# Substitutions in a minibinder against an EfeO-type cupredoxin-like protein

The target was an EfeO-type cupredoxin-like domain-containing protein from Pseudomonadota: MKRLLSIALLSFAATTAFAAADEFTLTIKDHAFEPKEITIPAGKKIKLLVVNKDATPAEFESKPLGREKVIAGNSTGTVNIGPLKPGRYPFVEEYHENDAAAQGTIVVK

The starting design, our first incumbent, was an 80-residue minibinder: DEDDDEDDEVNYEGQEEGSPLKRALQRIVVPLILFLRQIRRDARRAVKAAGGKGKKQLKKLTKVIKKKKQGLVANMEALI

Predicted starting complex, target first:
């Protein structure tokens, strides 16, 4: 009796898609965020991974989120945010905050 | 707004090859940054416990600490 691997494939894909919905990544390279803007859902807890690809320490900072996270060079930091109301939540890399490339926005919808 | 105290541990495991100087400087600079942040957080807590007395002094301290953290990172950038 051969059982049905096709059905398992479908279930696996659905599970994978659901698990990715609450985790978002920002990268810092040359003191600049990529992407500069991300959209996240309102009303949910979100895990934000901040990947620092520069050799010097960076700090993710957002006053409206009430978050400041120091990330060592060539390291990744985790910033937990939400649940949030819809809106725009600016953030910066604090050590280069006057550089437009070191600024970004989280859009919550 | 005190949620920023969570997860203060800094992960160094992404440190790959880099020069020995870069690693050494980071292991000096990051703890100094965290110490300066703790001073600001302690001062904020003290102002809150005092019913808000000292808010102007807290704002001045916050600006000084921010500039010192920026200066530490800028000095590291200049050395590597």
């Amino acid at each position: 009796m051969k059982r049905l691997l096709s059905i398992a494939l479908l279930s696996f894909a659905a599970t994978t898609a659901f698990a990715a919905a609450d985790e978002f990544t920002l990268t810092i390279k040359d003191h600049a965020f990529e992407p500069k803007e991300i959209t996240i859902p309102a009303g949910k807890k979100i895990k934000l991974l901040v990947v620092n690809k520069d050799a010097t320490p960076a700090e993710f900072e957002s006053k409206p989120l009430g978050r400041e996270k120091v990330i060592a060079g060539n390291s990744t930091g985790t910033v937990n945010i939400g649940p949030l109301k819809p809106g725009r939540y600016p953030f910066v890399e604090e050590y280069h905050e006057n550089d437009a490339a070191a600024q970004g926005t989280i859009v919550v919808k | 707004d005190e949620d920023d105290d969570e997860d203060d541990e800094v992960n160094y495991e992404g440190q790959e090859e880099g020069s020995p100087l870069k690693r050494a400087l980071q292991r000096i600079v990051v703890p100094l940054i965290l110490f300066l942040r703790q001073i600001r957080r302690d001062a904020r807590r003290a102002v809150k416990a005092a019913g808000g007395k000292g808010k102007k002094q807290l704002k001045k301290l916050t600006k000084v600490i921010k500039k010192k953290k920026q200066g530490l990172v800028a000095n590291m950038e200049a050395l590597i």

Let us begin with the site. The target offered nonpolar surface at Pro57, Val70, Ala72 and Tyr95, alongside the acids Glu59, Glu68, Glu94 and Glu97. The binder laid two helices across these residues, while its acidic N-terminal loop ran past target Arg67, Lys69 and Ser75. Nothing was measured at the bench; all structures and binding outcomes came from computation.

## Variant 1

Gly14Ala with Lys69Leu sharply reduced predicted binding, leaving no reliable pose. Binder Lys69, on the second helix, had formed salt bridges with target Glu59 and Glu94 while resting against Tyr95. Leucine could not pair with those acids, a likelier cause than the change at Gly14, which had only grazed the target.

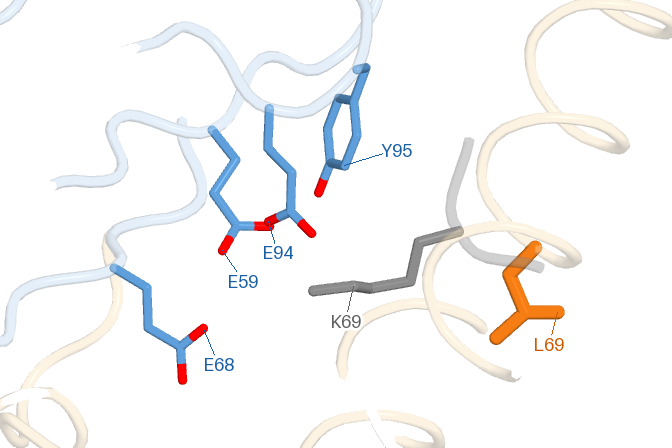
Lys69Leu laid onto the incumbent's pose, with the old side chain gray, the new one orange, and target Glu59, Glu68, Glu94 and Tyr95 blue. The close-ups each come from a single predicted structure, whose polar contacts are dashed; the text follows the consensus of the predictions, so the two can differ.

## Variant 2

With Asp4Phe and Arg37Ala, predicted binding was reduced. The loop's Asp4 had leaned on target Arg67, and the first helix's Arg37 had hydrogen-bonded to the backbone of target Glu68. Neither replacement held a lasting contact and the binder shifted, so either could have been responsible.

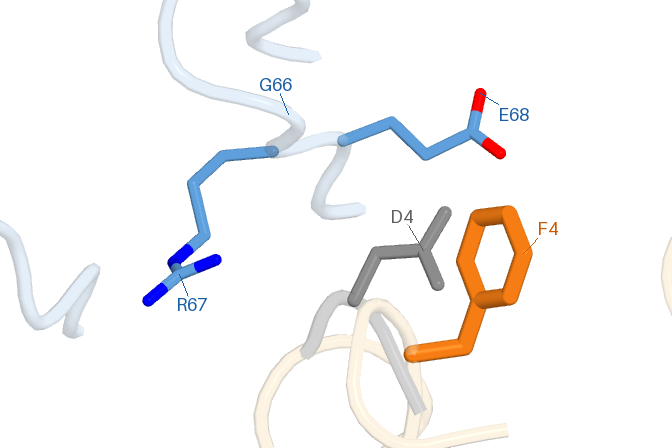
Asp4Phe beside target Gly66, Arg67 and Glu68.

## Variant 3

Asp3Ala, Lys22Arg and Gln26Ser left predicted binding essentially unchanged, and the incumbent stayed. On the first helix, the short Ser26 gave up contacts with target Ala72 and Gly73, while Arg22 settled against target Ala55, perhaps compensating. Binder Ala3 merely brushed the target.

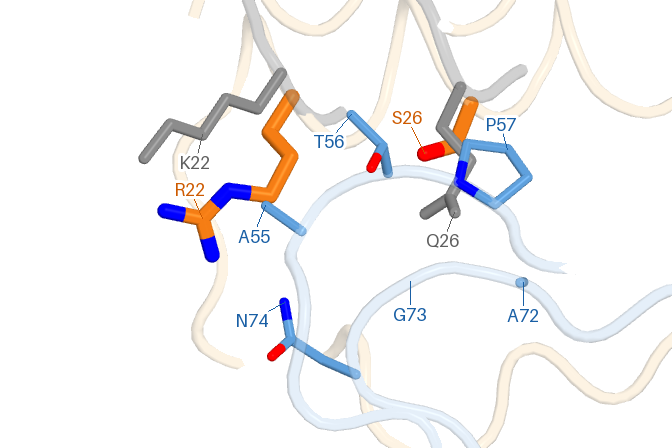
Gln26Ser and Lys22Arg near target Ala55, Ala72 and Gly73.

## Variant 4

Next came Lys66Glu and Ile80Phe, and predicted binding was greatly reduced. On the second helix, Lys66 had paired with target Glu97; glutamate instead put negative charge beside target Glu94, which also lost its bridge to binder Lys69. Repulsion plausibly outweighed the terminal Phe80's new packing against target Ala55 and Thr56.

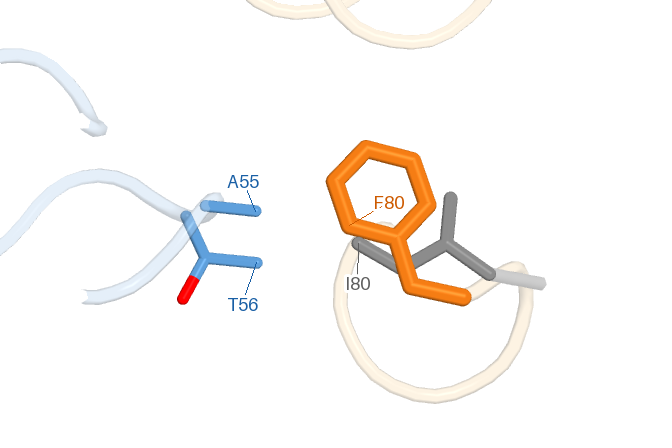
Ile80Phe with target Ala55 and Thr56.

## Variant 5

Combining Gly14Ala with Gln70Asn reduced predicted binding. Binder Asn70, one methylene shorter than glutamine, still met target Tyr95 but lost hydrogen bonds to Glu97 and the Glu94 backbone. Near Ala14, the binder's loop also let go of target Ala72 and Ser75, so both substitutions may have contributed.

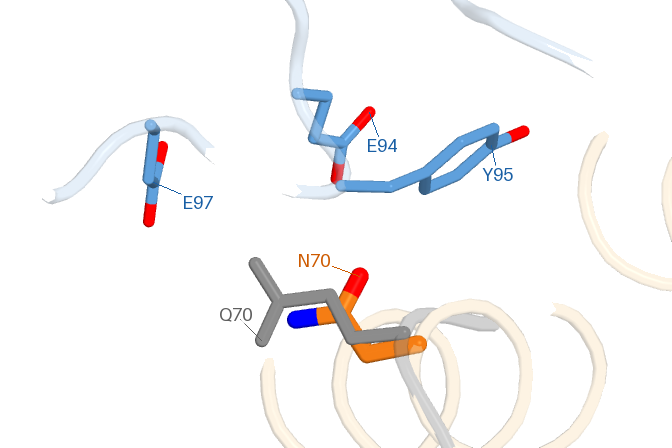
Gln70Asn alongside target Glu94, Tyr95 and Glu97.

## Variant 6

Gly14Lys and Met76Thr brought a large reduction in predicted binding. Late in the second helix, Met76 had spanned target Thr56 and Pro57, whereas threonine reached only Thr56. Lost nonpolar contact may explain this, though replacing the flexible glycine could also have strained the loop.

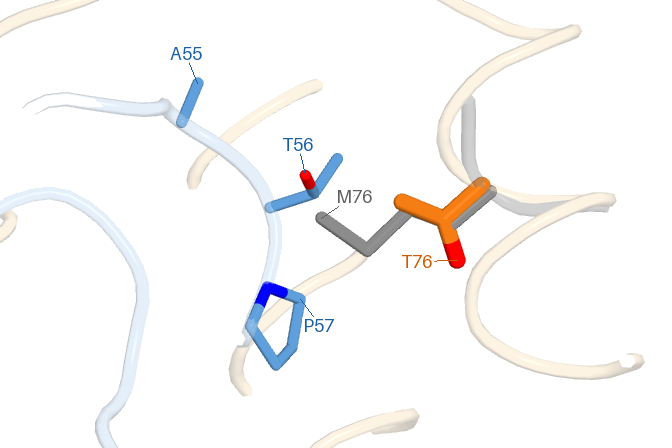
Met76Thr near target Ala55, Thr56 and Pro57.

## Variant 7

For Asp3Ser, Gln15Met and Lys69Tyr, predicted binding was much reduced, and the binder could not be placed with confidence. The two loop positions had made little or no contact. Suspicion therefore fell on binder Tyr69, bulky and lacking the charge that had engaged target Glu59 and Glu94.

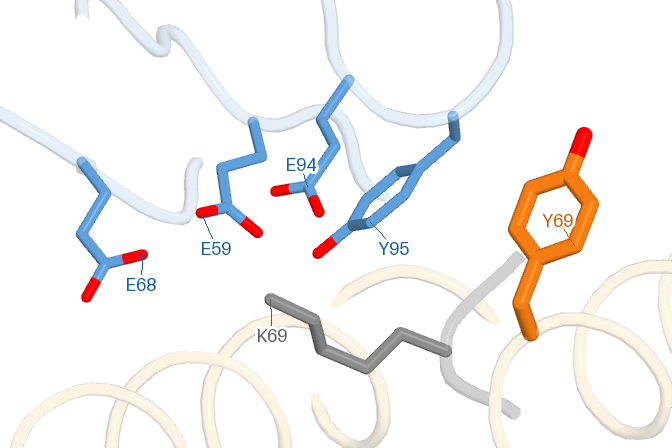
Lys69Tyr laid onto the incumbent's pose, among target Glu59, Glu68, Glu94 and Tyr95.

## Variant 8

Gln70Asp and Met76Ile together strongly reduced predicted binding. With no dependable pose, we can reason only from the old contacts. Aspartate put an acid where glutamine had hydrogen-bonded to target Glu94 and Glu97, and branched isoleucine may have fitted target Thr56 and Pro57 less well than methionine.

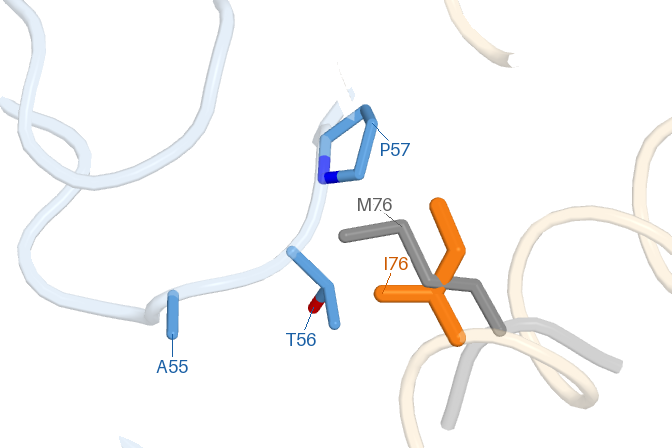
Met76Ile with target Ala55, Thr56 and Pro57.

## Variant 9

When Ile33Tyr accompanied Glu77Gln, predicted binding was steeply reduced, and the pose was again uncertain. Binder Ile33 had nestled against target Val70 and Tyr95, where tyrosine may have been too large. Binder Glu77 had hydrogen-bonded to target His31 and His96, which might prefer a carboxylate to an amide.

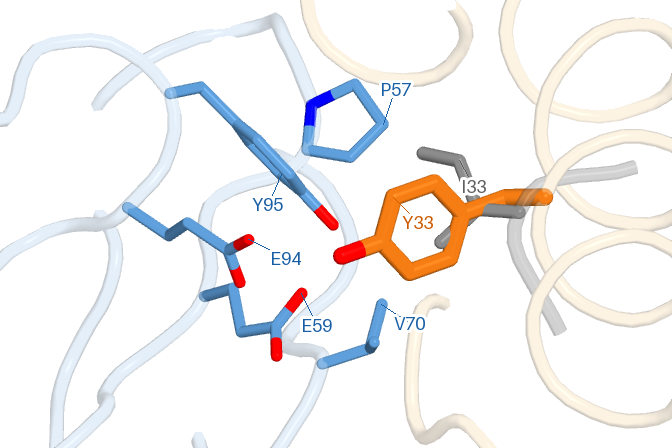
Ile33Tyr laid onto the incumbent's pose, near target Pro57, Val70 and Tyr95.

## Variant 10

Asp1Glu with Lys69Gln reduced predicted binding. The binder's first residue was peripheral in either form. Its Gln69 stayed against target Tyr95 but lost the salt bridges to Glu59 and Glu94, suggesting that packing alone was insufficient here.

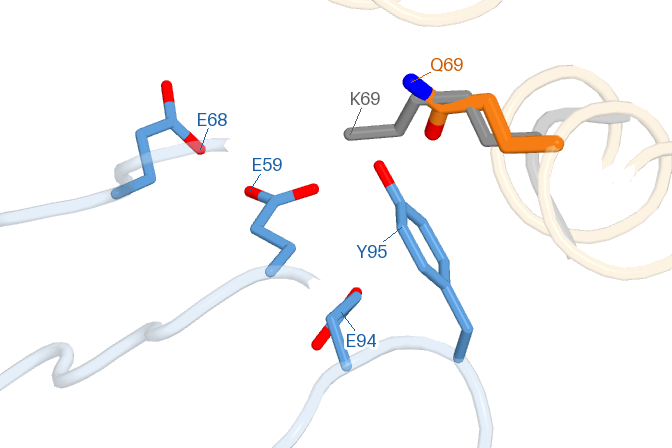
Lys69Gln among target Glu59, Glu68, Glu94 and Tyr95.

## Variant 11

With Asp4Tyr and Gln26Asn, predicted binding improved, and this variant became the incumbent. Binder Tyr4 lay along target Gly66, Arg67 and Glu68 and hydrogen-bonded to Glu61, offering a hydroxyl that the earlier phenylalanine lacked. Binder Asn26 bonded to the backbones of both target Ala55 and Gly73 and touched Pro57. Either substitution could have supplied the gain.

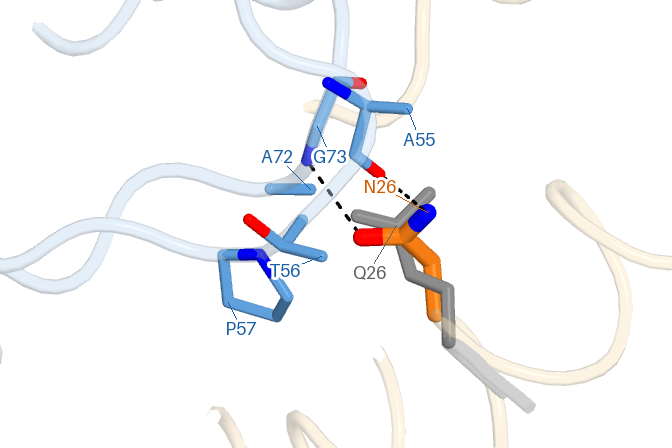
Gln26Asn beside target Ala55, Pro57 and Gly73.

## Variant 12

Adding Asp5Glu and Lys22Glu improved predicted binding, and both were carried forward. Binder Glu5 kept its backbone hydrogen bond to target Gly66 and added a salt bridge to Arg67, presumably through longer reach. Binder Glu22 still rested on target Ala55 despite its reversed charge. Elsewhere, binder Arg37 gained a bridge to target Glu59.

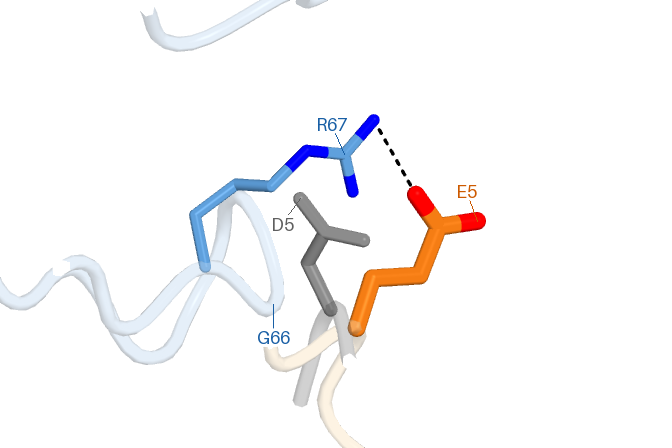
Asp5Glu with target Gly66 and Arg67.

## Variant 13

Glu22Met and Lys69Arg reduced predicted binding. Binder Met22 maintained the contact with target Ala55. Arginine bridged target Glu59, Glu68 and Glu94 but no longer lay against Tyr95, and binder Ile33 lost target Val70 and Tyr95. Positive charge, it seems, was not enough without the surrounding packing.

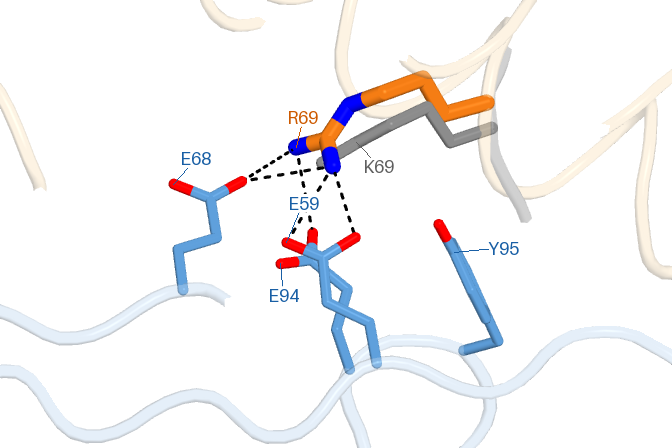
Lys69Arg near target Glu59, Glu68, Glu94 and Tyr95.

## Variant 14

The combination of Glu6Asp, Asn11Asp and Lys69Met left predicted binding reduced. In the loop, Asp6 gained packing and a hydrogen bond to the backbone of target Glu68, while Asp11 preserved the bond to target Ser75. Binder Met69, like glutamine before it, kept target Tyr95 but forfeited both salt bridges, the probable cost.

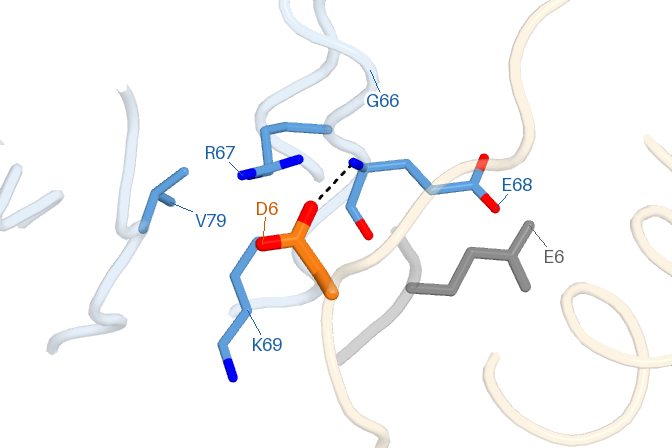
Glu6Asp alongside target Arg67, Glu68 and Lys69.

## Variant 15

After Gln15Tyr and Gly18Asn, both in the loop, predicted binding was reduced. Tyr15 lost a hydrogen bond to the backbone of target Gly73, but Asn18 supplied one there and another to target Asn74. The contacts did not readily explain the outcome.

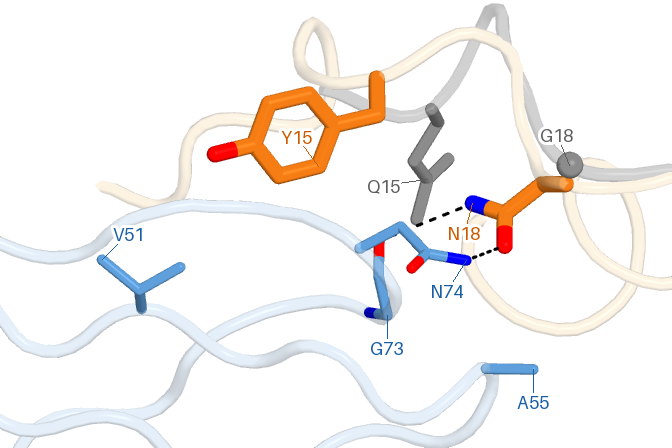
Gln15Tyr and Gly18Asn near target Gly73 and Asn74, with the old binder laid onto the new pose.

## Variant 16

Gly14Glu, Glu22Ile and Arg37Asn made no appreciable difference to predicted binding and were not kept. Binder Glu14 and Ile22 made much the same contacts as their predecessors. Binder Asn37 exchanged salt bridges with target Glu59 and Glu68 for a hydrogen bond to Glu59, hinting that the arginine was replaceable.

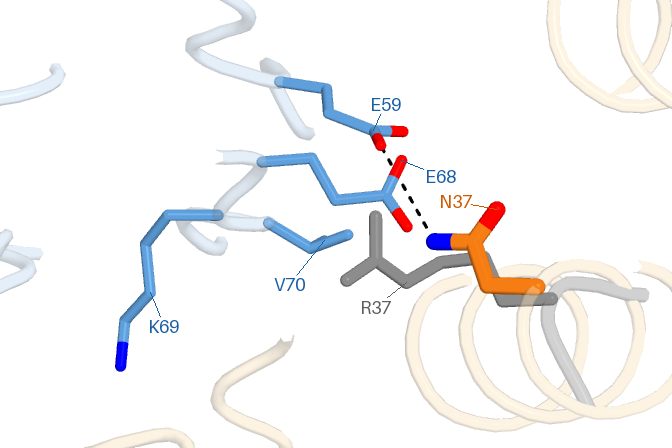
Arg37Asn beside target Glu59, Glu68 and Val70.

## Variant 17

Val30Met with Lys66Phe greatly reduced predicted binding. On the first helix, Met30 extended its packing to target Val70 and Ile71, but binder Ile33 lost target Tyr95 and the loop shed hydrogen bonds. Binder Phe66 met target Tyr95 while giving up the Glu97 salt bridge. Crowding, lost charge or both could account for this.

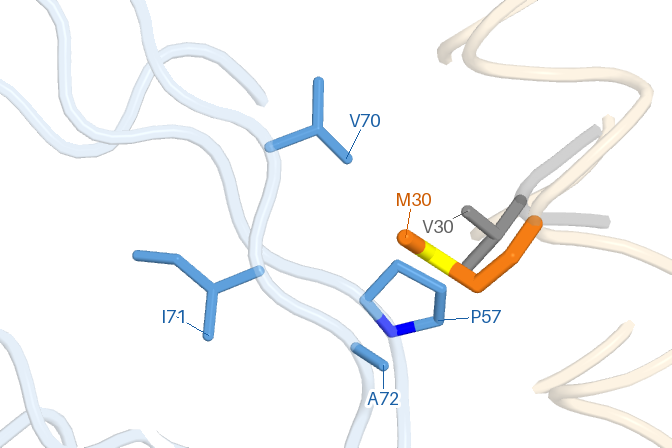
Val30Met among target Pro57, Val70, Ile71 and Ala72.

## Variant 18

Gly18Leu, Arg37Ile and Arg44Phe improved predicted binding, giving a new incumbent. Binder Leu18 settled against target Ala55 and Asn74, and the nearby Gly14 of the binder gained a backbone hydrogen bond to that asparagine. On the first helix, Ile37 only skimmed the target and Phe44 made no lasting contact. The loop offered the most visible explanation, although no substitution was tested alone.

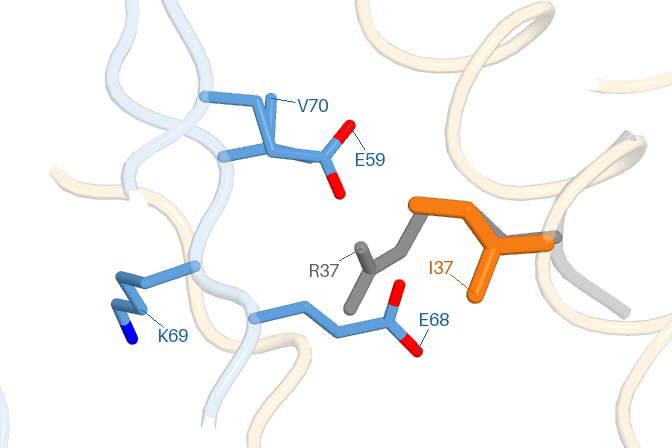
Arg37Ile near target Glu59, Glu68 and Val70.

## What the predictions favored

Variant 18 was the best overall, with predicted binding greatly improved over the start and a confidently modelled interface. It carried Asp4Tyr, Asp5Glu, Gly18Leu, Lys22Glu, Gln26Asn, Arg37Ile and Arg44Phe.

Its sequence was: DEDYEEDDEVNYEGQEELSPLERALNRIVVPLILFLIQIRRDAFRAVKAAGGKGKKQLKKLTKVIKKKKQGLVANMEALI

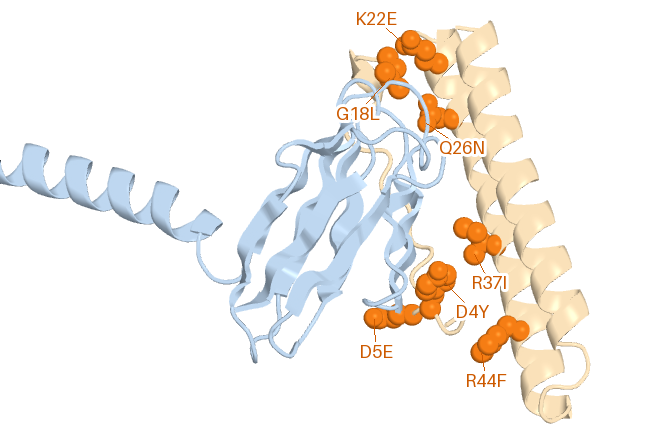
The whole final complex, with the target pale blue, the binder pale orange and side chains that differ from the start as orange spheres.

So what did this target want? On the binder's second helix, the predictions favored Lys66 and Lys69 facing the target's acids, with Gln70 long enough to hydrogen-bond there. Binder Lys69 made the strongest case, because only lysine was seen to combine salt bridges with packing against target Tyr95. Further along, binder Met76 covered target Thr56 and Pro57, and binder Glu77 engaged target His31 and His96.

On the first helix, they favored modest aliphatic side chains, Val30 and Ile33, over the nonpolar patch, and the short amide of Asn26 against the target's backbone. Binder positions 22 and 37 appeared more tolerant. In the loop, the favored design offered an aromatic hydrogen-bonding Tyr4 to target Glu61, an acidic Glu5 to target Arg67, and a nonpolar Leu18 to target Ala55 and Asn74.

Because substitutions always came in groups, these assignments remain inferences. With that caution, the predictions argued against acids at binder positions 66 and 70, extra bulk at 30 and 33, shorter side chains at 70 and 76, and replacing the lysine at 69.